A tyrosine on a short helix marked this site on Ycf40, a protein from Isochrysidaceae. Leucines flanked it, and nearby strands and loops offered a mixture of hydrophobic side chains, charges and backbone groups. The binder was an antibody Fv, and each variant was built on, and compared with, the best design so far, here called the working design.

The target sequence: MEENIIFVNGSPYEYIKPFSAQDLLLYLGFNTDVILVDYNGSILQKEEWPTILLQNQDRIEIITLAGGG

The starting Fv: VH: QVQLVQSGAEVKKPGSSVKVSCKASGGYSSIDGYPISWVRQAPGQGLEWMGGIVASFDITNYAQKFQGRVTITADESTSTAYMELSSLRSEDTAVYYCAREIIPVPGNVWGQGTTVTVSS VL: DIQMTQSPSSVSTSVGDRVTITCRASQDIDDRLAWYQQKPGKAPKLLIYDADSLMSGVPSRFSGSGSGTDFTLTISTLQPEDFATYYCQQEDFWRATFGGGTKVDIK

Computed backbone of the complex, before any changes:
Amino acid sequence: MEENIIFVNGSPYEYIKPFSAQDLLLYLGFNTDVILVDYNGSILQKEEWPTILLQNQDRIEIITLAGGG
Amino acid sequence: QVQLVQSGAEVKKPGSSVKVSCKASGGYSSIDGYPISWVRQAPGQGLEWMGGIVASFDITNYAQKFQGRVTITADESTSTAYMELSSLRSEDTAVYYCAREIIPVPGNVWGQGTTVTVSS
Amino acid sequence: DIQMTQSPSSVSTSVGDRVTITCRASQDIDDRLAWYQQKPGKAPKLLIYDADSLMSGVPSRFSGSGSGTDFTLTISTLQPEDFATYYCQQEDFWRATFGGGTKVDIK
Repeated sequence: MEENIIFVNGSPYEYIKPFSAQDLLLYLGFNTDVILVDYNGSILQKEEWPTILLQNQDRIEIITLAGGG
Repeated sequence: QVQLVQSGAEVKKPGSSVKVSCKASGGYSSIDGYPISWVRQAPGQGLEWMGGIVASFDITNYAQKFQGRVTITADESTSTAYMELSSLRSEDTAVYYCAREIIPVPGNVWGQGTTVTVSS
Repeated sequence: DIQMTQSPSSVSTSVGDRVTITCRASQDIDDRLAWYQQKPGKAPKLLIYDADSLMSGVPSRFSGSGSGTDFTLTISTLQPEDFATYYCQQEDFWRATFGGGTKVDIK
């Protein structure tokens, strides 16, 4: 674990401090009513988004229900 | 260390378009996983966010002022982002910057700037 | 879009002085605010993110504070290299508006 990196939709992102799945969605401006969040292979319930802090090497997939993600 | 290198200065006539490129190299140089913002600065004026792109999500956001005149795109295979501004006017004379963001932190890496001069 | 109102627009000051710059957001942005320093002919340099977190290599005389809508950048003991223009910016990618800037000049 040499760097602070997460994978978002397969792409590596460097981060400076821990943030939640919800923080990521708010930063990017997603419409949270039409997305699913897959955290390390498990679909998160919406209530979990603000409480799950992303860790080094975590994999998160943001899936748009209307766009076929 | 990632670097952003922008295309060279341009002199344009009113009514034309300009397309500025921003190529990432070094470090994590792929742009598809990083937000890229475009910011301009007219002579003697402040910084003005124009919009940006997150290529891996097909997300493009534009400031309301530029909606309809600006188009931001990316070519992931060359790690290059583009900003095209159409229907140029003299008040579009500015230095145009690209900046890479680290989620959730805004631009910590900036291109060198591209001067665009719009004159008849 | 979100409005970022920065004040003062300029300040004339001396080396050694304490300088305070404010930024007000038109909506609650929690702590998602950044501060930049820009010198003539150069790209902006990020100083502070998340309202109060210093970027690596930024001198400790720079500090940030605030949350919600009201934010402050403070330079505790101004140095000659600190004469520059300072900008705040809202961090969210979809509304990353800058404040109007504060020029810090030698008196």

All structures were modeled, so every effect on binding should be read as a prediction rather than a measurement. Numbering runs sequentially along each chain and follows no antibody scheme. Binder residues are labeled heavy-chain or light-chain, and residues without such a label belong to the target, like the helical tyrosine, Tyr27.

The first variant carried heavy-chain S56Q in CDR-H2, where the serine had hydrogen-bonded to target Tyr13. With S56Q in place, predicted binding was stronger than for the starting design. Glutamine kept the bond to Tyr13 and added others to Ser11 and the backbone of Val8, probably because its longer side chain brought an amide, both donor and acceptor, within reach of them. Contacts also shifted elsewhere, with heavy-chain Ile103 gaining backbone hydrogen bonds to Glu14 and Ile16. This variant became the working design.

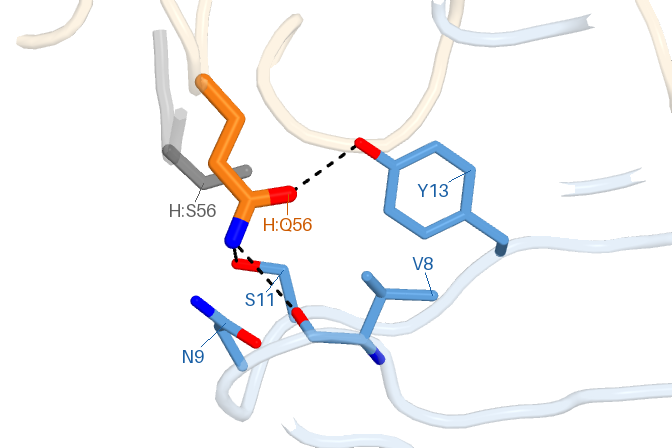
Heavy-chain S56Q is shown with the old side chain in gray, the new one in orange, and target Val8, Asn9, Ser11 and Tyr13 in blue. In every panel, a dashed line is a polar contact in that particular model; the text follows the consensus of the predictions, so the two can differ.

Light-chain E91F replaced a CDR-L3 glutamate that had no steady contact with the target. The computed verdict was improved binding. The new ring rested against Tyr27, suggesting that a nonpolar neighbor suited this helix better than a carboxylate, which is costly to shield from water without a partner. The mutation was carried forward.

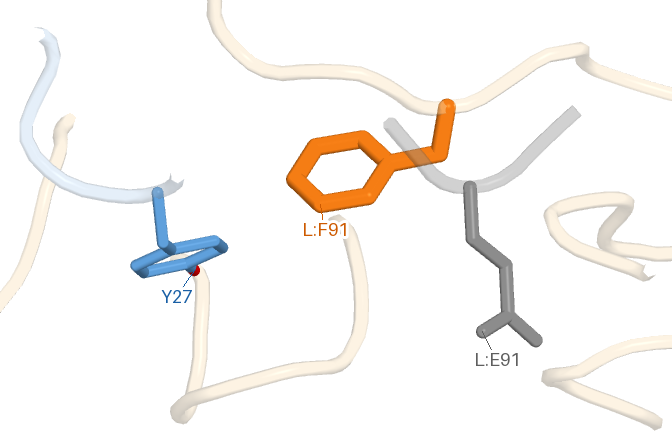
Light-chain E91F is shown with target Tyr27.

Another change was made in CDR-L3: light-chain W94N, at a tryptophan that lay against Gly29. The predicted outcome was an improvement. Asparagine only grazed Leu26, Tyr27 and Gly29, so its own contacts did not explain the gain. Heavy-chain Ile59 now reached Leu28, and removing the bulky indole may have let the surrounding surfaces settle together. W94N joined the working design.

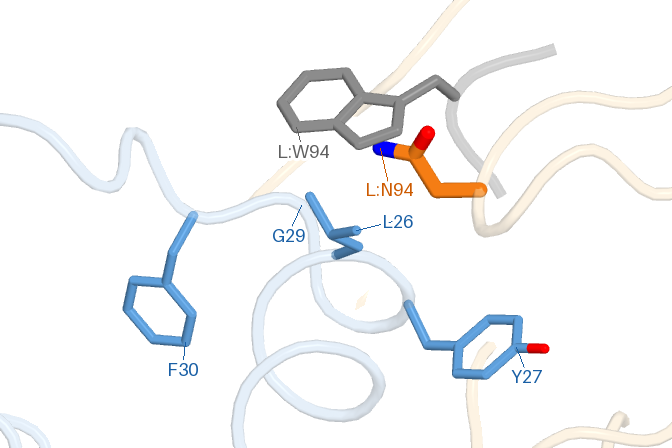
Light-chain W94N is shown with target Leu26, Tyr27, Gly29 and Phe30.

Heavy-chain F57Y added a hydroxyl to a CDR-H2 ring that sat against Val8, Asn9 and Phe30. With tyrosine in place, modeled binding was far weaker than for the working design. The ring kept Asn9 and Phe30 but lost Val8, and Tyr13 lost its hydrogen bonds to heavy-chain Asp32 and heavy-chain Gln56. The hydroxyl probably fitted poorly in this largely hydrophobic patch and displaced the ring. Phenylalanine stayed.

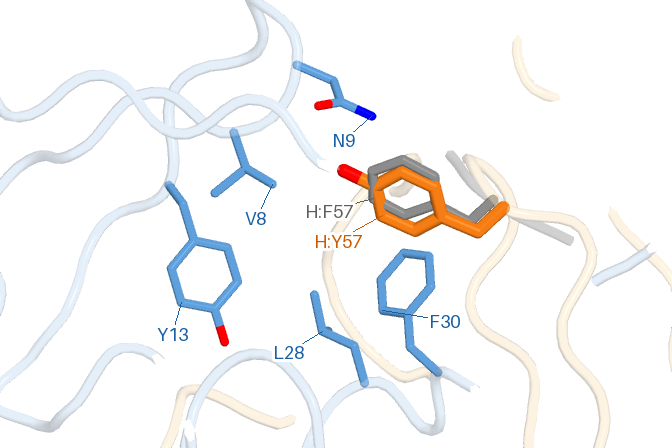
Heavy-chain F57Y is shown with target Val8, Asn9, Tyr13, Leu28 and Phe30.

In CDR-H3, heavy-chain P104F replaced a proline that at this stage touched Lys17. The verdict was improved predicted binding. Phenylalanine lay against Phe19, Asp23 and Tyr27, while nearby heavy-chain Ile102 gained a contact with Ile16 and a hydrogen bond from its backbone to Tyr27. The larger side chain seemed to fill the space between Phe19 and the helix, and releasing proline's backbone constraint may also have helped. The mutation was kept.

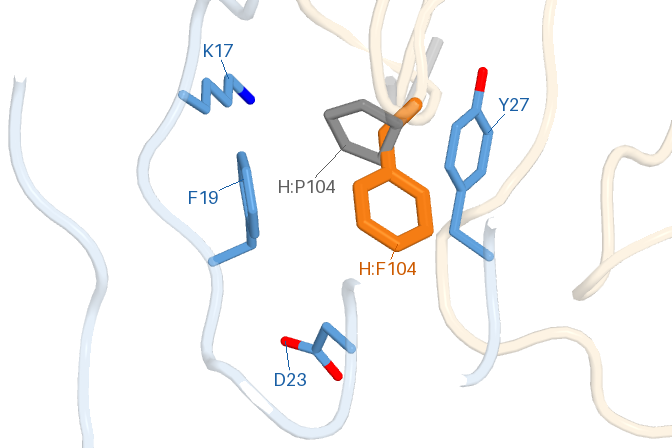
Heavy-chain P104F is shown with target Lys17, Phe19, Asp23 and Tyr27.

The adjacent residue was changed by heavy-chain I103L. Isoleucine had nestled among Ile6, Tyr13, Tyr15, Phe19 and Tyr27, with its backbone hydrogen-bonded to that of Glu14. The outcome for computed binding was a decline. Leucine retained all these partners and even added Leu24, so the contacts did not account for the result. One possibility is that isoleucine's branch near the backbone better suited the local shape. Isoleucine was retained.

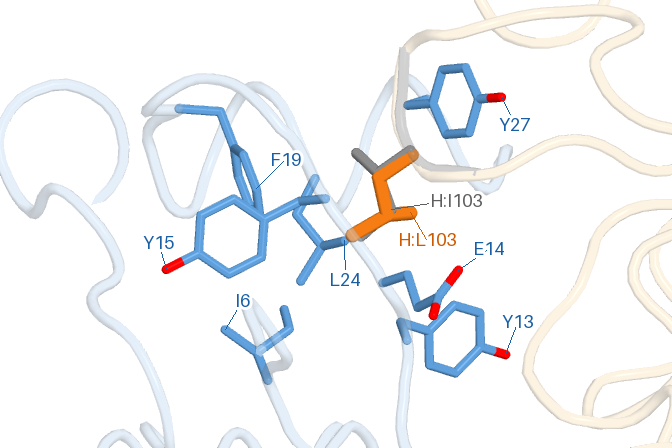
Heavy-chain I103L is shown with target Ile6, Tyr13, Glu14, Tyr15, Phe19, Leu24 and Tyr27.

Light-chain F93G removed a CDR-L3 side chain that leaned on Leu26 and Tyr27. With glycine in place, predicted binding was about the same as for the working design. Glycine made only glancing contact with Tyr27, which suggested that the ring had contributed little overall, despite its place in the interface. The mutation was not adopted.

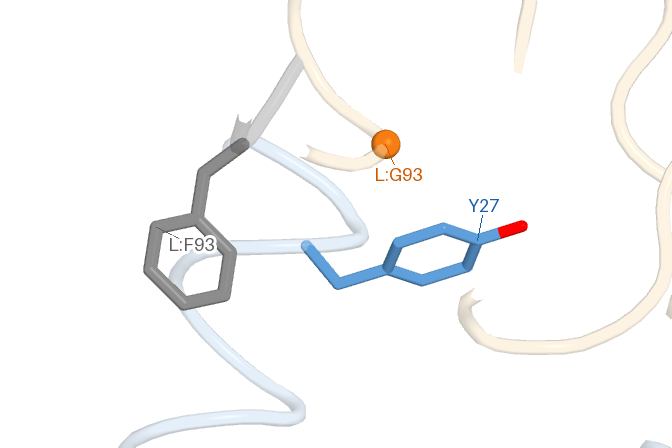
Light-chain F93G is shown with target Tyr27, with the old binder superimposed on the new pose.

Heavy-chain Q56K put lysine in place of the glutamine that bonded to Ser11, Tyr13 and the backbones of Val8 and Asn9. The modeled verdict was greatly reduced binding. Lysine still bonded to Ser11 and the Asn9 backbone, but the bonds to Val8 and Tyr13 were gone. Its charged amine can only donate hydrogen bonds, so it probably could not reproduce the amide's network. Glutamine stayed.

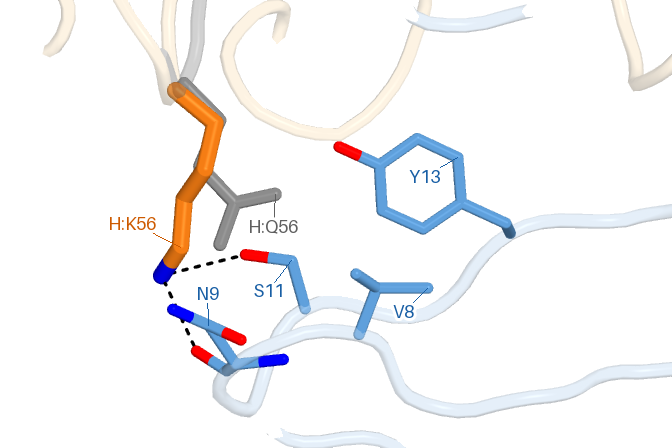
Heavy-chain Q56K is shown with target Val8, Asn9, Ser11 and Tyr13.

A change was made in CDR-H1: heavy-chain D32S, at an aspartate whose backbone hydrogen-bonded to Tyr13. The predicted outcome was essentially no change. Serine made the same bond, as one might expect of an interaction that did not use the side chain. The working design kept its aspartate.

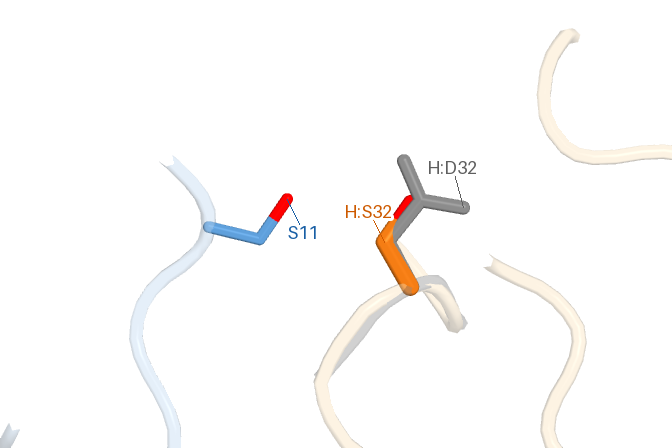
Heavy-chain D32S is shown with target Ser11.

Light-chain F91L altered a phenylalanine that by now had no steady target contact. With leucine in place, computed binding was about the same as before. Leucine made no lasting contact either. Since either nonpolar residue served, the earlier gain at this position may have owed more to removing glutamate than to adding an aromatic ring. Phenylalanine remained.

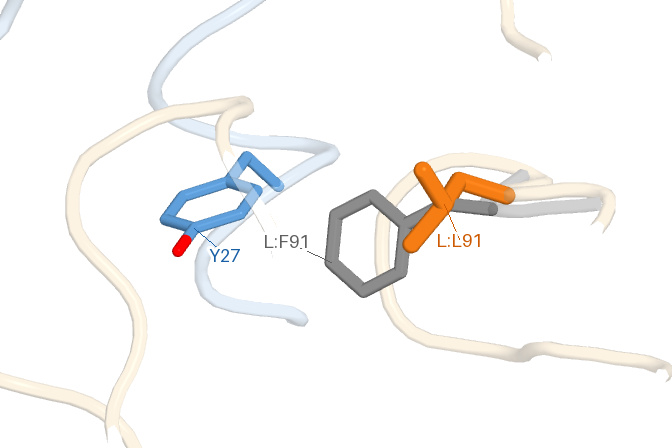
Light-chain F91L is shown with target Tyr27.

Heavy-chain Q56M exchanged the glutamine bonded to Val8, Asn9, Ser11 and Tyr13 for a nonpolar residue of similar length. The verdict was a large reduction in predicted binding. Methionine touched Val8 and Asn9 but formed none of those hydrogen bonds, and heavy-chain Ile103 lost its contact with Ile6 and its backbone bond to Glu14. Taken with serine and lysine, this suggested that the position needed both glutamine's reach and its amide. The variant was set aside.

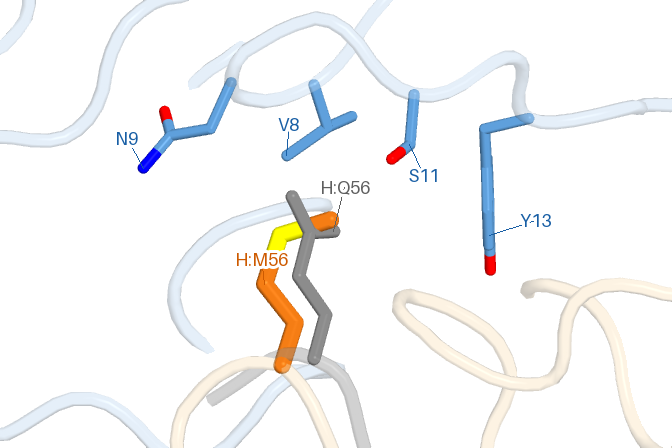
Heavy-chain Q56M is shown with target Val8, Asn9, Ser11 and Tyr13.

Heavy-chain F57Y was then made in the design that included heavy-chain P104F, with the original ring still against Val8, Asn9 and Phe30. The outcome for modeled binding was a steep decline. Tyrosine gained a hydrogen bond to Asn9 but again lost Val8. Heavy-chain Val54 came away from Leu28, and heavy-chain Ile59 from Leu28 and Phe30. The new bond apparently could not repay the disturbed hydrophobic packing, and phenylalanine was kept.

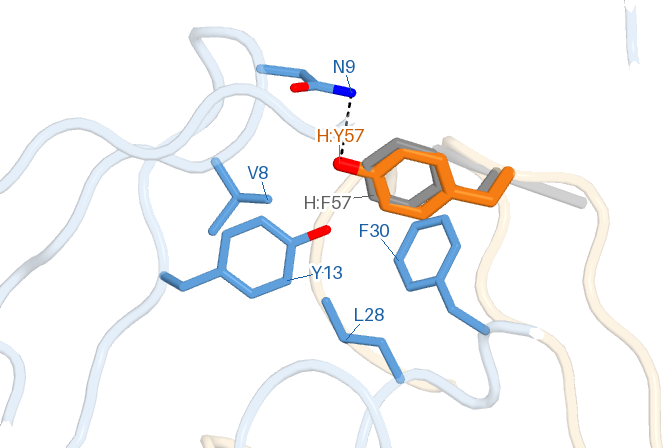
Heavy-chain F57Y is shown with target Val8, Asn9, Tyr13, Leu28 and Phe30.

Heavy-chain F104L replaced the CDR-H3 ring that met Phe19, Asp23 and Tyr27. With F104L in place, predicted binding roughly matched that of the working design. Leucine reached the same residues and also Lys17. Aromaticity therefore seemed unnecessary here, provided a hydrophobic side chain extended far enough. The working design was left as it was.

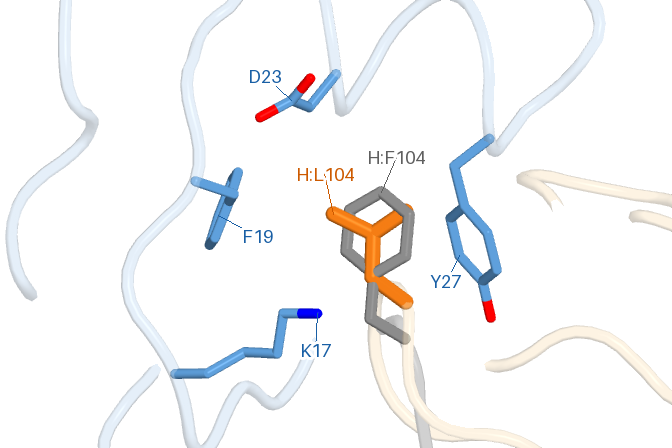
Heavy-chain F104L is shown with target Lys17, Phe19, Asp23 and Tyr27.

Heavy-chain F104V exchanged that same ring, in contact with Phe19, Asp23 and Tyr27, for valine. The computed verdict was reduced binding. Valine touched Lys17 and Tyr27 and bonded to Lys17 through its backbone, but it missed Phe19 and Asp23, and light-chain Ser53 lost its hydrogen bond to Lys17. Like the earlier proline, valine was probably too short for the space that phenylalanine and leucine filled. It was not carried forward.

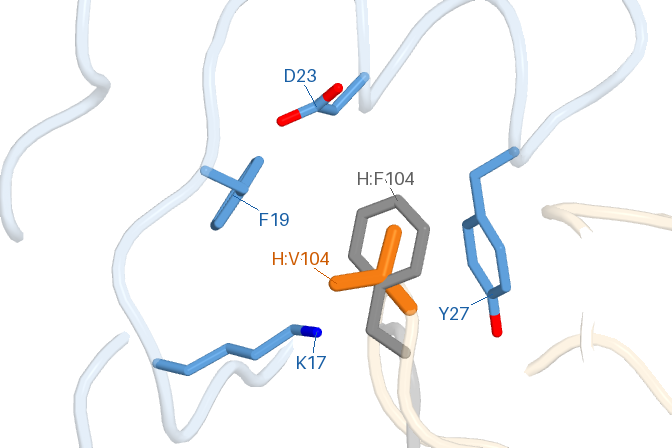
Heavy-chain F104V is shown with target Lys17, Phe19, Asp23 and Tyr27.

A change was made at the CDR-L3 phenylalanine beside Leu26 and Tyr27: light-chain F93M. The outcome was no appreciable change in predicted binding. Methionine kept the contact with Leu26 and gave up Tyr27. As with glycine, the result pointed to a tolerant position, and the working design retained phenylalanine.

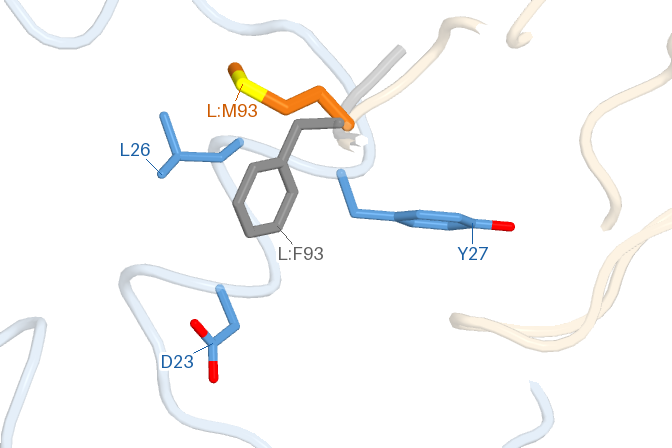
Light-chain F93M is shown with target Asp23, Leu26 and Tyr27.

Heavy-chain Y34E replaced a CDR-H1 tyrosine that rested against target Glu14. With Y34E in place, modeled binding was far weaker than for the working design. The new glutamate hydrogen-bonded to the Glu14 backbone but also brought its negative charge close to that residue's carboxylate. Repulsion, together with loss of the ring's packing, likely outweighed the added bond. Tyrosine stayed.

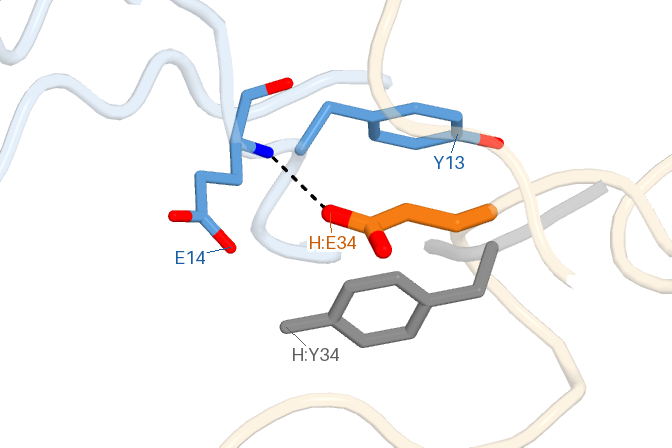
Heavy-chain Y34E is shown with target Tyr13 and Glu14.

Heavy-chain I103D placed aspartate where isoleucine contacted Ile6, Tyr13, Tyr15, Phe19 and Tyr27 and paired with the Glu14 backbone. The predicted verdict was sharply reduced binding. Aspartate lay along Glu14, Tyr15 and Ile16 and bonded to the Tyr15 backbone, losing the rest of the hydrophobic cluster and the backbone pairing. Its charge also sat near that of Glu14. A short, acidic side chain appeared to suit neither the nonpolar pocket nor its acidic neighbor, and the mutation was discarded.

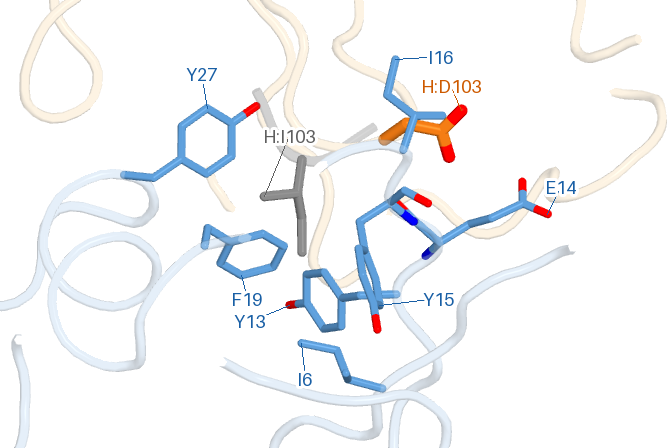
Heavy-chain I103D is shown with target Ile6, Tyr13, Glu14, Tyr15, Ile16, Phe19 and Tyr27.

The best design overall combined heavy-chain S56Q/P104F with light-chain E91F/W94N. Its predicted binding was far better than that of the starting Fv, and its interface was modeled with confidence.

The final Fv: VH: QVQLVQSGAEVKKPGSSVKVSCKASGGYSSIDGYPISWVRQAPGQGLEWMGGIVAQFDITNYAQKFQGRVTITADESTSTAYMELSSLRSEDTAVYYCAREIIFVPGNVWGQGTTVTVSS VL: DIQMTQSPSSVSTSVGDRVTITCRASQDIDDRLAWYQQKPGKAPKLLIYDADSLMSGVPSRFSGSGSGTDFTLTISTLQPEDFATYYCQQFDFNRATFGGGTKVDIK

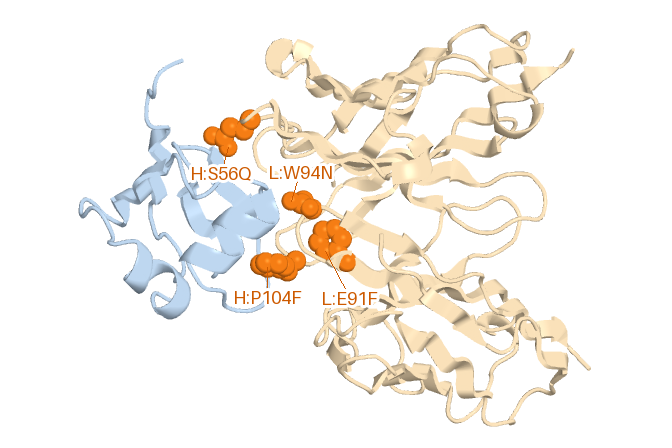
The whole final complex is shown with the target in pale blue, the binder in pale orange, and the side chains that differ from the start as orange spheres.

The predictions favored a binder that gripped this target mainly through CDR-H2 and CDR-H3. Heavy-chain position 56 did best with glutamine, whose amide linked Ser11 and Tyr13 with the backbones of Val8 and Asn9, and heavy-chain position 57 with phenylalanine against Val8 and Phe30. Heavy-chain position 103 favored isoleucine, even over leucine, in the cluster around Tyr13, Phe19 and Tyr27. Heavy-chain position 104 called for a hydrophobic residue long enough to reach Phe19 and Asp23, either phenylalanine or leucine. In CDR-L3, the models preferred a nonpolar residue at light-chain position 91 and asparagine over tryptophan at light-chain position 94, while light-chain position 93 and heavy-chain position 32 tolerated the substitutions tried.

The models disfavored negative charge near target Glu14, whether it replaced heavy-chain Tyr34 or heavy-chain Ile103. They also argued against adding a hydroxyl to heavy-chain Phe57 or giving up the amide of heavy-chain Gln56. Above all, they favored preserving hydrophobic packing, since a hydrogen bond gained at its expense repeatedly came with weaker predicted binding.